# Redesigning an antibody against an HMA domain

The target was an HMA (heavy-metal-associated) domain-containing protein from Actinomycetaceae, possibly a single domain of a longer chain. The site covered a helix and its neighboring strand and loops, and the binder was an antibody Fv.

Target sequence: MANIDLDVKGMTCGHCVMSVTEELSEIGTVESVNVDLSGNADVASKVHVSTTGDVSDDELRDAIVEAGFELAGINR

Starting design: VH: QVQLQQWGAGLLKPSETLSLTCAVYGGSSSSVLYSWIRQPPGKGLEWIGEIYDDGITNYNPSLKSRVTMSVDTSKNQFSLKVSSVTAADTAVYFCARWDIGGTEPRVWGKGTTVTVSS VL: QSVLTQPPSASGTPGQRVSISCSGSSSNIGSSNVWWYQQLPGTAPKLLIFRNKKRPSGVPDRFSGSKSGTSASLAISGLRSEDEADYYCAAFDSSGPELVFGTGTKVTVL

Backbone model:
Amino acid sequence: MANIDLDVKGMTCGHCVMSVTEELSEIGTVESVNVDLSGNADVASKVHVSTTGDVSDDELRDAIVEAGFELAGINR
Amino acid sequence: QVQLQQWGAGLLKPSETLSLTCAVYGGSSSSVLYSWIRQPPGKGLEWIGEIYDDGITNYNPSLKSRVTMSVDTSKNQFSLKVSSVTAADTAVYFCARWDIGGTEPRVWGKGTTVTVSS
Amino acid sequence: QSVLTQPPSASGTPGQRVSISCSGSSSNIGSSNVWWYQQLPGTAPKLLIFRNKKRPSGVPDRFSGSKSGTSASLAISGLRSEDEADYYCAAFDSSGPELVFGTGTKVTVL
């Protein structure tokens, strides 16, 4: 079990949260996602990811980019 | 299982404020998207708006100036207000709730019929 | 206001396959996920498909969804009399921003 915190820019509304959650949840080792939404595209939202196994930085970045947003930081 | 129960005044006069409440039974109180959708008689569905975890709102642009949504976490309820109603606001109003953190389907209330008289 | 275009009706006999199209644009279906809802007469809508093709628990695998470009499709295989309902697609439209629903399709089982 691991918790990973992401800084994600560009998220303005609840559907942004849904999009990020859906893409991250495609990663097989992601157990849960919780988002503290900033509501301002220029201010990073905090995305809290709980994992059951390894997740690479590239997998996380690809999910965020696929959701349409910018990954600005990863804290493991 | 999560269930929704909704209520509010069903008959309004033009210019009044529509006020509806939806109670949530079960489910978590975090990572939740609360929404309201309406359906005019014999017509399709129209999204009114949504509120994320009692904070960030997003409203239908055509209704935005008249719509306010809120969440009362102490009562596990969320609400819709639509000001300055007209006959065009006559519809069945549904509340809906989505647990974003899970993969569960969006849950809908049974609907409240609202009629705006002349 | 944006809307997703669906045929007003579709029909089939029991056991047949019925497909429902949902036509949108680059700002909605072309850039976001599609949901499908079933609305039985006199009831609230019920989610059938999310994320273009995923089924929630309890939805039979004879319901399937797909998406290509700015269009989506719902297919009902092995059509049954209880499938007689209205069906709506939905997608997020970034130009609003807003959630938009399709015009609805009434499915009749002959």

Binder residues are marked HC (heavy chain) or LC (light chain), and unmarked residues belong to the target. Numbering is sequential along each chain. All structures and shifts in binding were computed, and none was checked by experiment.

In the starting model, HC W98 and HC I100 covered a largely nonpolar stretch of helix at V17, M18 and T21. HC E50, LC W35 and LC F92 surrounded H15, CDR-H2 met the L37 loop, and LC R51 faced the acidic E22 and E26. Each trial began from the best design so far, called the parent.

## Trial 1: HC W98S and HC I100S

With two serines in CDR-H3, the design came out far behind in the prediction. HC W98 had rested on M18, and HC I100 on V17 and T21, but the variant could not be placed reliably. Small, polar serines probably left that surface poorly covered, though neither change was tested alone.

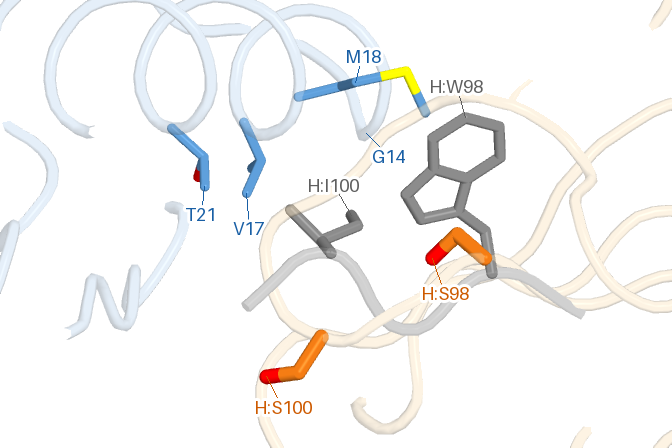
HC W98S and HC I100S overlaid on the parent's pose near G14, V17, M18 and T21, with old side chains gray, new ones orange and target residues blue. Dashes in these pictures mark polar contacts in a single prediction; some don't hold up in repeat predictions, and the text doesn't count them.

## Trial 2: HC S31N and LC N33R

These changes in CDR-H1 and CDR-L1 were predicted to boost binding. LC N33 had hydrogen-bonded to E22, whereas the arginine formed a salt bridge with E23. HC N31 gave up the serine's hydrogen bond to N34 and only grazed V17 and V33, while HC Y52 lost its bond to the V35 backbone. A positive charge beside the acidic helix seemed the likelier source of the gain. Both changes were carried forward.

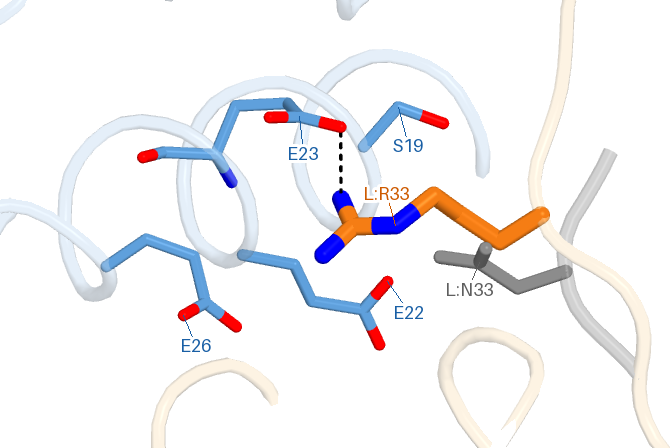
LC N33R beside S19, E22, E23 and E26.

## Trial 3: HC Y52E, HC D54R and HC G101L

Putting glutamate and arginine in CDR-H2 and leucine in CDR-H3 made the design far inferior by the score. HC Y52 had lain against G14, V17 and L37, while HC D54 and HC G101 only skimmed L37 and T21, respectively. No dependable pose emerged. Trading an aromatic ring for a charge beside nonpolar residues was a plausible cause.

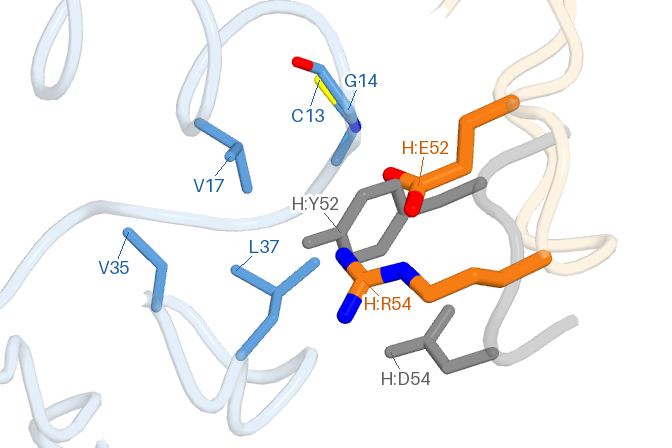
HC Y52E and HC D54R near G14, V17, V35 and L37.

## Trial 4: HC I56V, LC R51K and LC P97I

This combination underperformed in silico. In CDR-H2, HC V56 still touched L37 and added G39, while LC position 97 in CDR-L3 had no steady contact before or after. In CDR-L2, LC K51 kept the E26 salt bridge but lost the arginine's packing against E22 and E26 and its bond to the E22 backbone. That loss may have outweighed new backbone bonds from HC N31 and HC Y52.

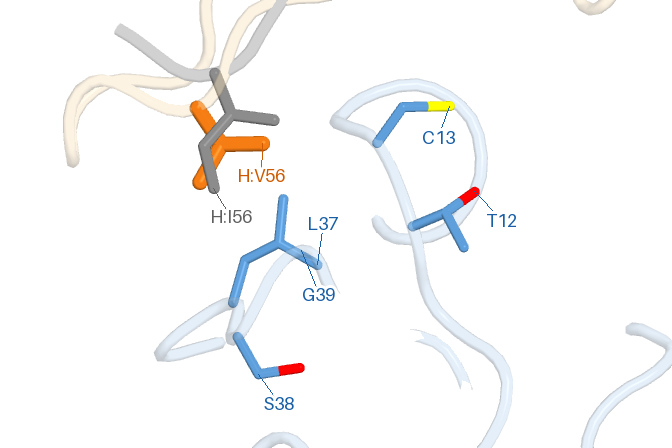
HC I56V beside L37, S38 and G39.

## Trial 5: LC R33Y, LC R51K and LC F92S

Changing all three light-chain CDRs was predicted to diminish binding sharply. In the parent, LC R33 paired with E23, LC R51 held E22 and E26, and LC F92 leaned on C13 and H15. The variant's placement was too uncertain to read contacts from. Removing a positive charge and an aromatic contact together probably cost too much.

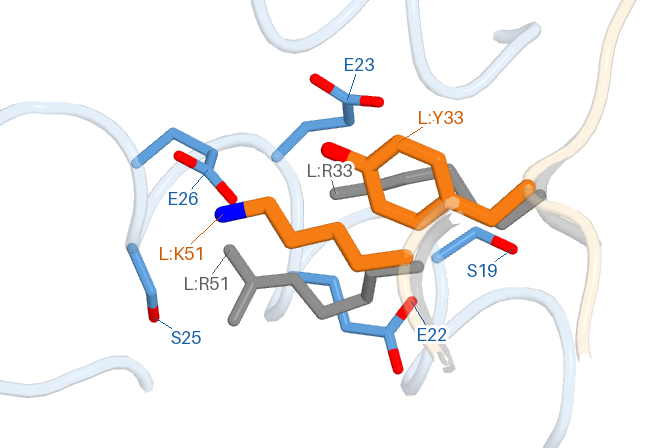
LC R33Y and LC R51K overlaid on the parent's pose near E22, E23 and E26.

## Trial 6: HC I56V, HC G101L and LC R33N

The modelled interface deteriorated with this set. Restoring LC N33 exchanged the E23 salt bridge for a hydrogen bond to E22, and LC R51 lost its backbone bond there. HC V56 stayed on L37, and HC L101 only brushed T21 and V33. The result fitted the idea that the acidic helix favored a positive partner.

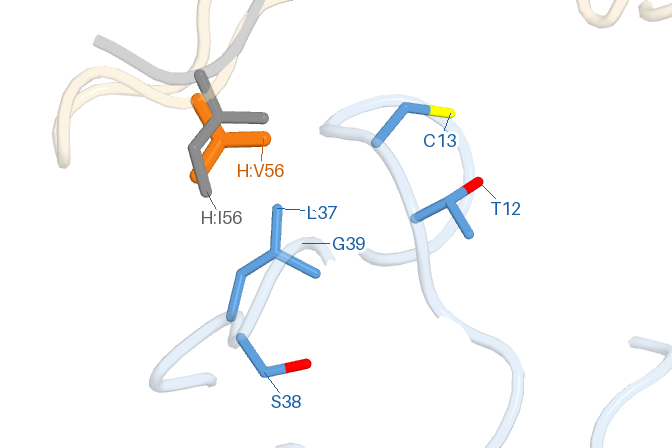
HC I56V with C13, L37 and G39 nearby.

## Trial 7: HC W98T, LC R33N and LC R51K

Replacing the tryptophan and both arginines left the design behind in the prediction. HC T98 still reached M18, now joined by HC L33 and HC T103. However, LC N33 again bonded to E22 in place of the E23 salt bridge, and LC K51 lacked the bond to the E22 backbone. HC E50 also lost the H15 side chain, and HC I100 lost V17, so the cost could not be pinned on one change.

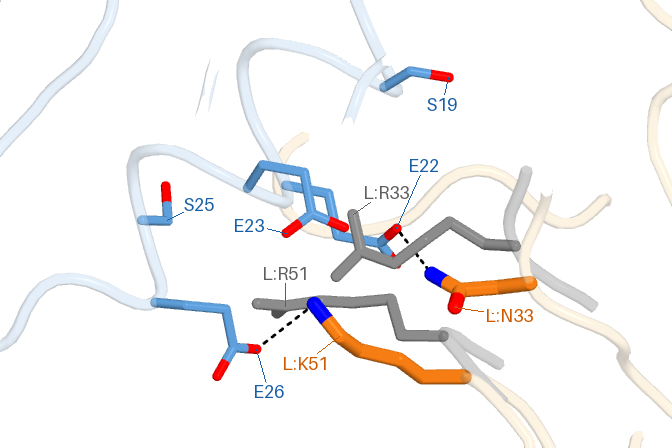
LC R51K and LC R33N facing E22, E23 and E26.

## Trial 8: HC D54I, HC G101L and LC R51G

Two nonpolar side chains and a glycine proved inferior by the score. LC G51 kept only a faint contact with E22, giving up the arginine's packing, backbone bond and E26 salt bridge. The nonpolar residues apparently offered little in return: HC I54 found no steady partner, and HC L101 scarcely reached V33.

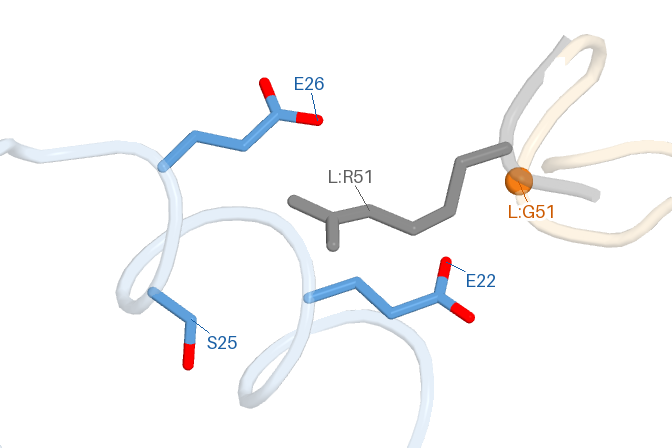
LC R51G beside E22, S25 and E26.

## Trial 9: HC D54N and LC S94R

This pair outperformed the parent in silico. Where HC D54 had only grazed L37, the asparagine hydrogen-bonded to its backbone. In CDR-L3, LC S94 had no steady contact, but the longer arginine reached the A67 backbone. Both new side chains can donate hydrogen bonds to backbone carbonyls, which may explain the gain. HC Y52 also regained its V35 bond, although HC E50 and LC L99 lost contacts with H15. Both changes entered the parent.

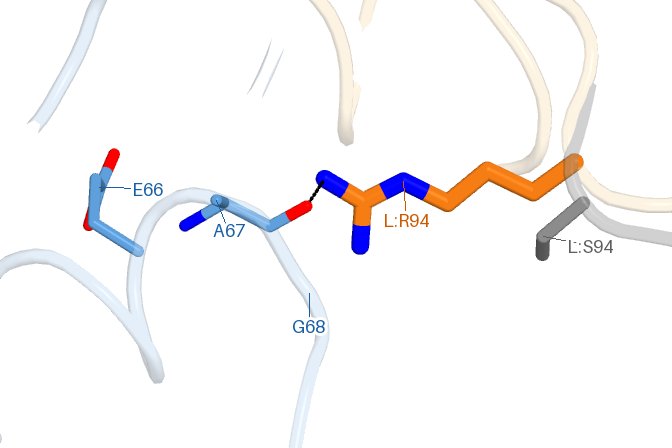
LC S94R near E66, A67 and G68.

## Trial 10: LC F92I and LC R94A

Two smaller side chains in CDR-L3 were predicted to diminish binding. LC I92 kept H15 but lost C13, and LC A94 lost the bond to A67. Their shorter reach probably mattered more than the hydrogen bonds that HC E50 gained to G14 and H15.

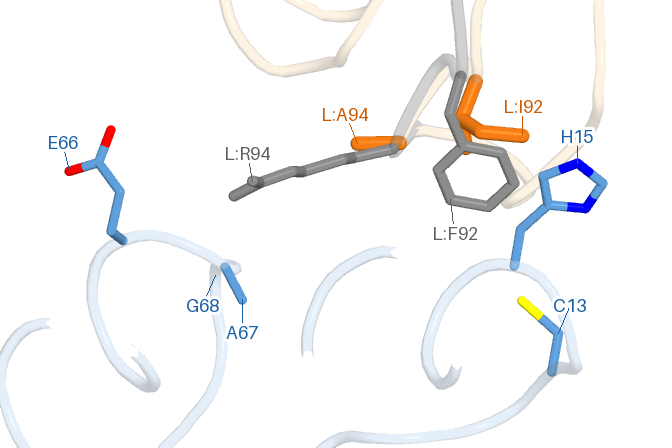
LC F92I and LC R94A with C13, H15, E66 and A67.

## Trial 11: HC S30T and HC G102N

These changes in CDR-H1 and CDR-H3 came out about level in the prediction. Neither position engaged the target steadily before or after, which likely explained the tie, although HC N31 picked up a bond to the V33 backbone. The parent was retained.

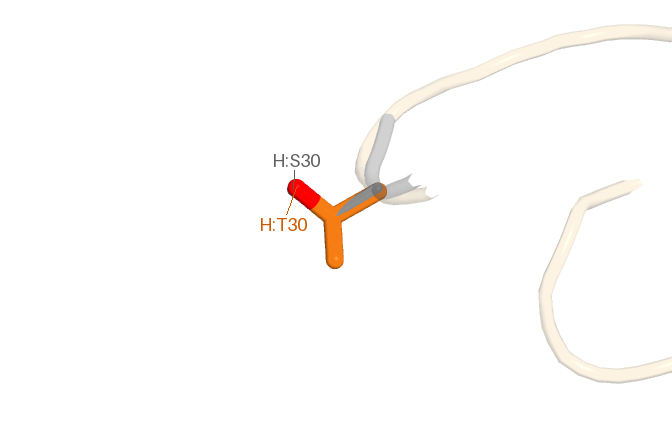
HC S30T, with no target residue close enough to draw.

## Trial 12: HC N54F and LC F92Y

With these aromatic replacements, the modelled interface deteriorated. Phenylalanine has no side-chain donor, and HC F54 lost the bond to the L37 backbone, while HC Y52 lost its bond to V35. LC Y92 touched H15 but no longer C13. The missing CDR-H2 bonds were a likely cause.

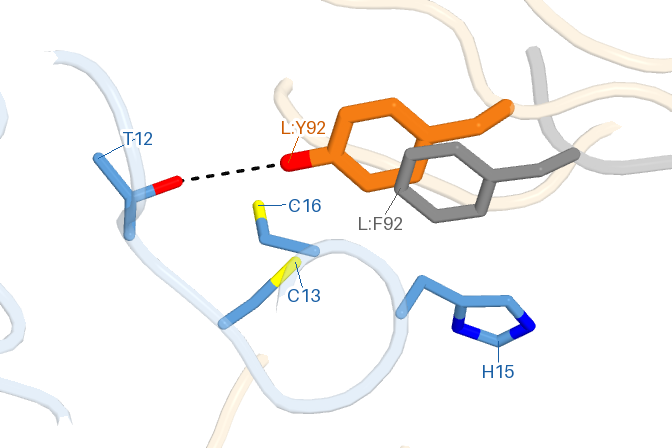
LC F92Y beside T12, C13, H15 and C16.

## Trial 13: HC I100Y and LC R51N

This variant underperformed by a wide margin in silico. HC I100 had spanned V17, M18 and T21, whereas the tyrosine held only M18. LC N51 still touched E22 but lost the backbone bond and all contact with E26. A bulky ring seemed a poor fit for the nonpolar patch, as did a short, neutral side chain for the acidic one.

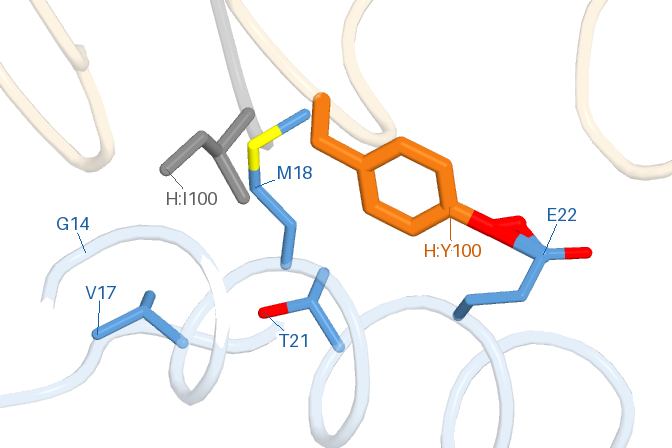
HC I100Y near V17, M18 and T21.

## Trial 14: HC I56V, HC W98T and HC G101Q

These heavy-chain changes came out ahead in the prediction. HC Q101 hydrogen-bonded to the V33 backbone, where glycine had made no steady contact, and HC N31 bonded there too. HC V56 kept L37 and G39, while HC T98 retained only a light touch on M18. LC R33 settled against E22 and E26, and LC R51 lost its E26 salt bridge.

The glutamine was a plausible contributor, since its amide made a bond that the leucine tried earlier could not. Still, no variant isolated it. All three changes were carried forward, including two previously seen in losing combinations.

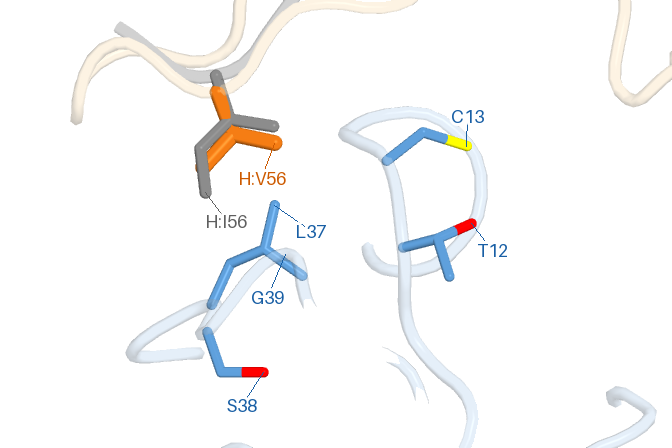
HC I56V next to L37, S38 and G39.

## Trial 15: HC Y52F, LC R33K and LC F92Y

Three conservative changes left predicted binding about the same. HC F52 preserved the ring's contacts with G14, V17 and L37 but lost the V35 bond. LC K33 kept only the E23 salt bridge, and LC Y92 kept H15 without C13. The lost contacts did not show in the outcome, perhaps because the rings and the charge mattered most. The parent stayed.

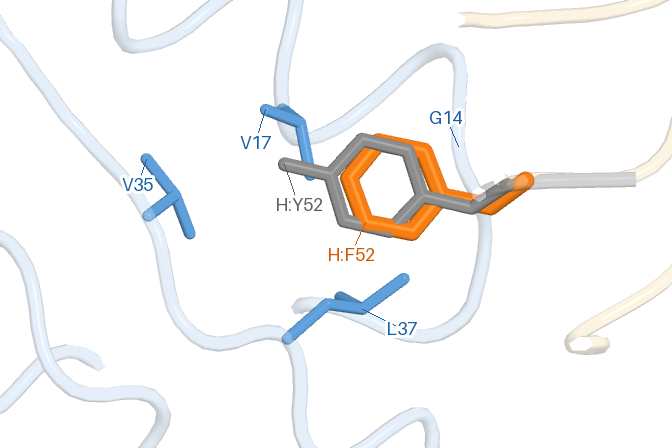
HC Y52F among G14, V17, V35 and L37.

## Trial 16: HC I100P, LC F92Y and LC R94P

Two prolines and a tyrosine were far inferior by the score. HC P100 lost V17 and only skimmed M18 and T21, while LC P94 lost the arginine's backbone bonds to E66 and A67. LC Y92 again lost C13, and LC W35 came off M18. Because the tyrosine had been tolerated in trial 15, the prolines were the likelier cause, through lost contacts or altered loop shape.

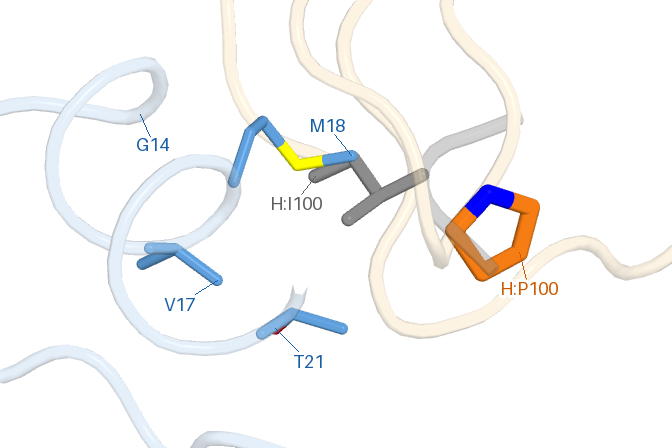
HC I100P near G14, V17, M18 and T21.

## The final design

The best design came from trial 14 and was far ahead of the start in the prediction, with moderate confidence in its modelled interface. It carried HC S31N, HC D54N, HC I56V, HC W98T, HC G101Q, LC N33R and LC S94R.

Final design: VH: QVQLQQWGAGLLKPSETLSLTCAVYGGSSSNVLYSWIRQPPGKGLEWIGEIYDNGVTNYNPSLKSRVTMSVDTSKNQFSLKVSSVTAADTAVYFCARTDIQGTEPRVWGKGTTVTVSS VL: QSVLTQPPSASGTPGQRVSISCSGSSSNIGSSRVWWYQQLPGTAPKLLIFRNKKRPSGVPDRFSGSKSGTSASLAISGLRSEDEADYYCAAFDRSGPELVFGTGTKVTVL

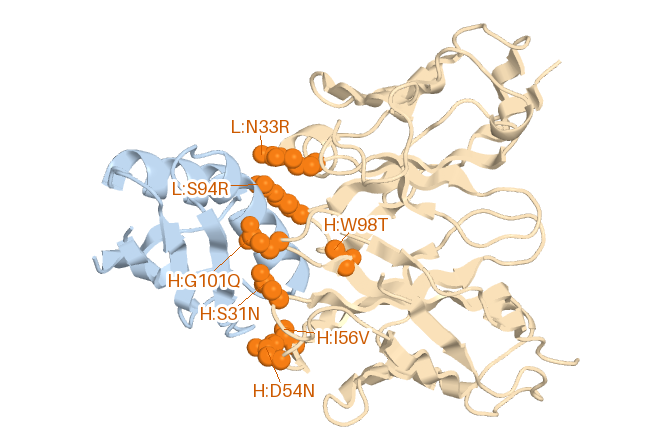
The final complex, with the target pale blue, the binder pale orange and side chains that differ from the start as orange spheres.

## What this target wanted from a binder

Because changes always came in groups, these preferences are inferences. Over V17, M18 and T21, the predictions favored a branched nonpolar side chain at HC 100, supported by LC W35. They also favored aromatic rings at HC 52, against G14, V17 and L37, and at LC 92, against H15. The acidic E22, E23 and E26 suited long, positive side chains: arginine at LC 51, and arginine or possibly lysine at LC 33.

Around that core, the predictions favored hydrogen-bond donors able to reach the target's backbone: HC N31 and HC Q101 at V33, HC N54 at L37, and LC R94 at E66 and A67. Smaller residues were tolerated at HC 56 and HC 98 alongside HC Q101.

The changes to avoid, by the same predictions, were serine, tyrosine or proline at HC 100, a negative charge at HC 52, and nonpolar residues at HC 54 or HC 101. Designs also fell behind whenever they lost the charge at LC 33, the ring at LC 92, or the arginine at LC 51 or LC 94.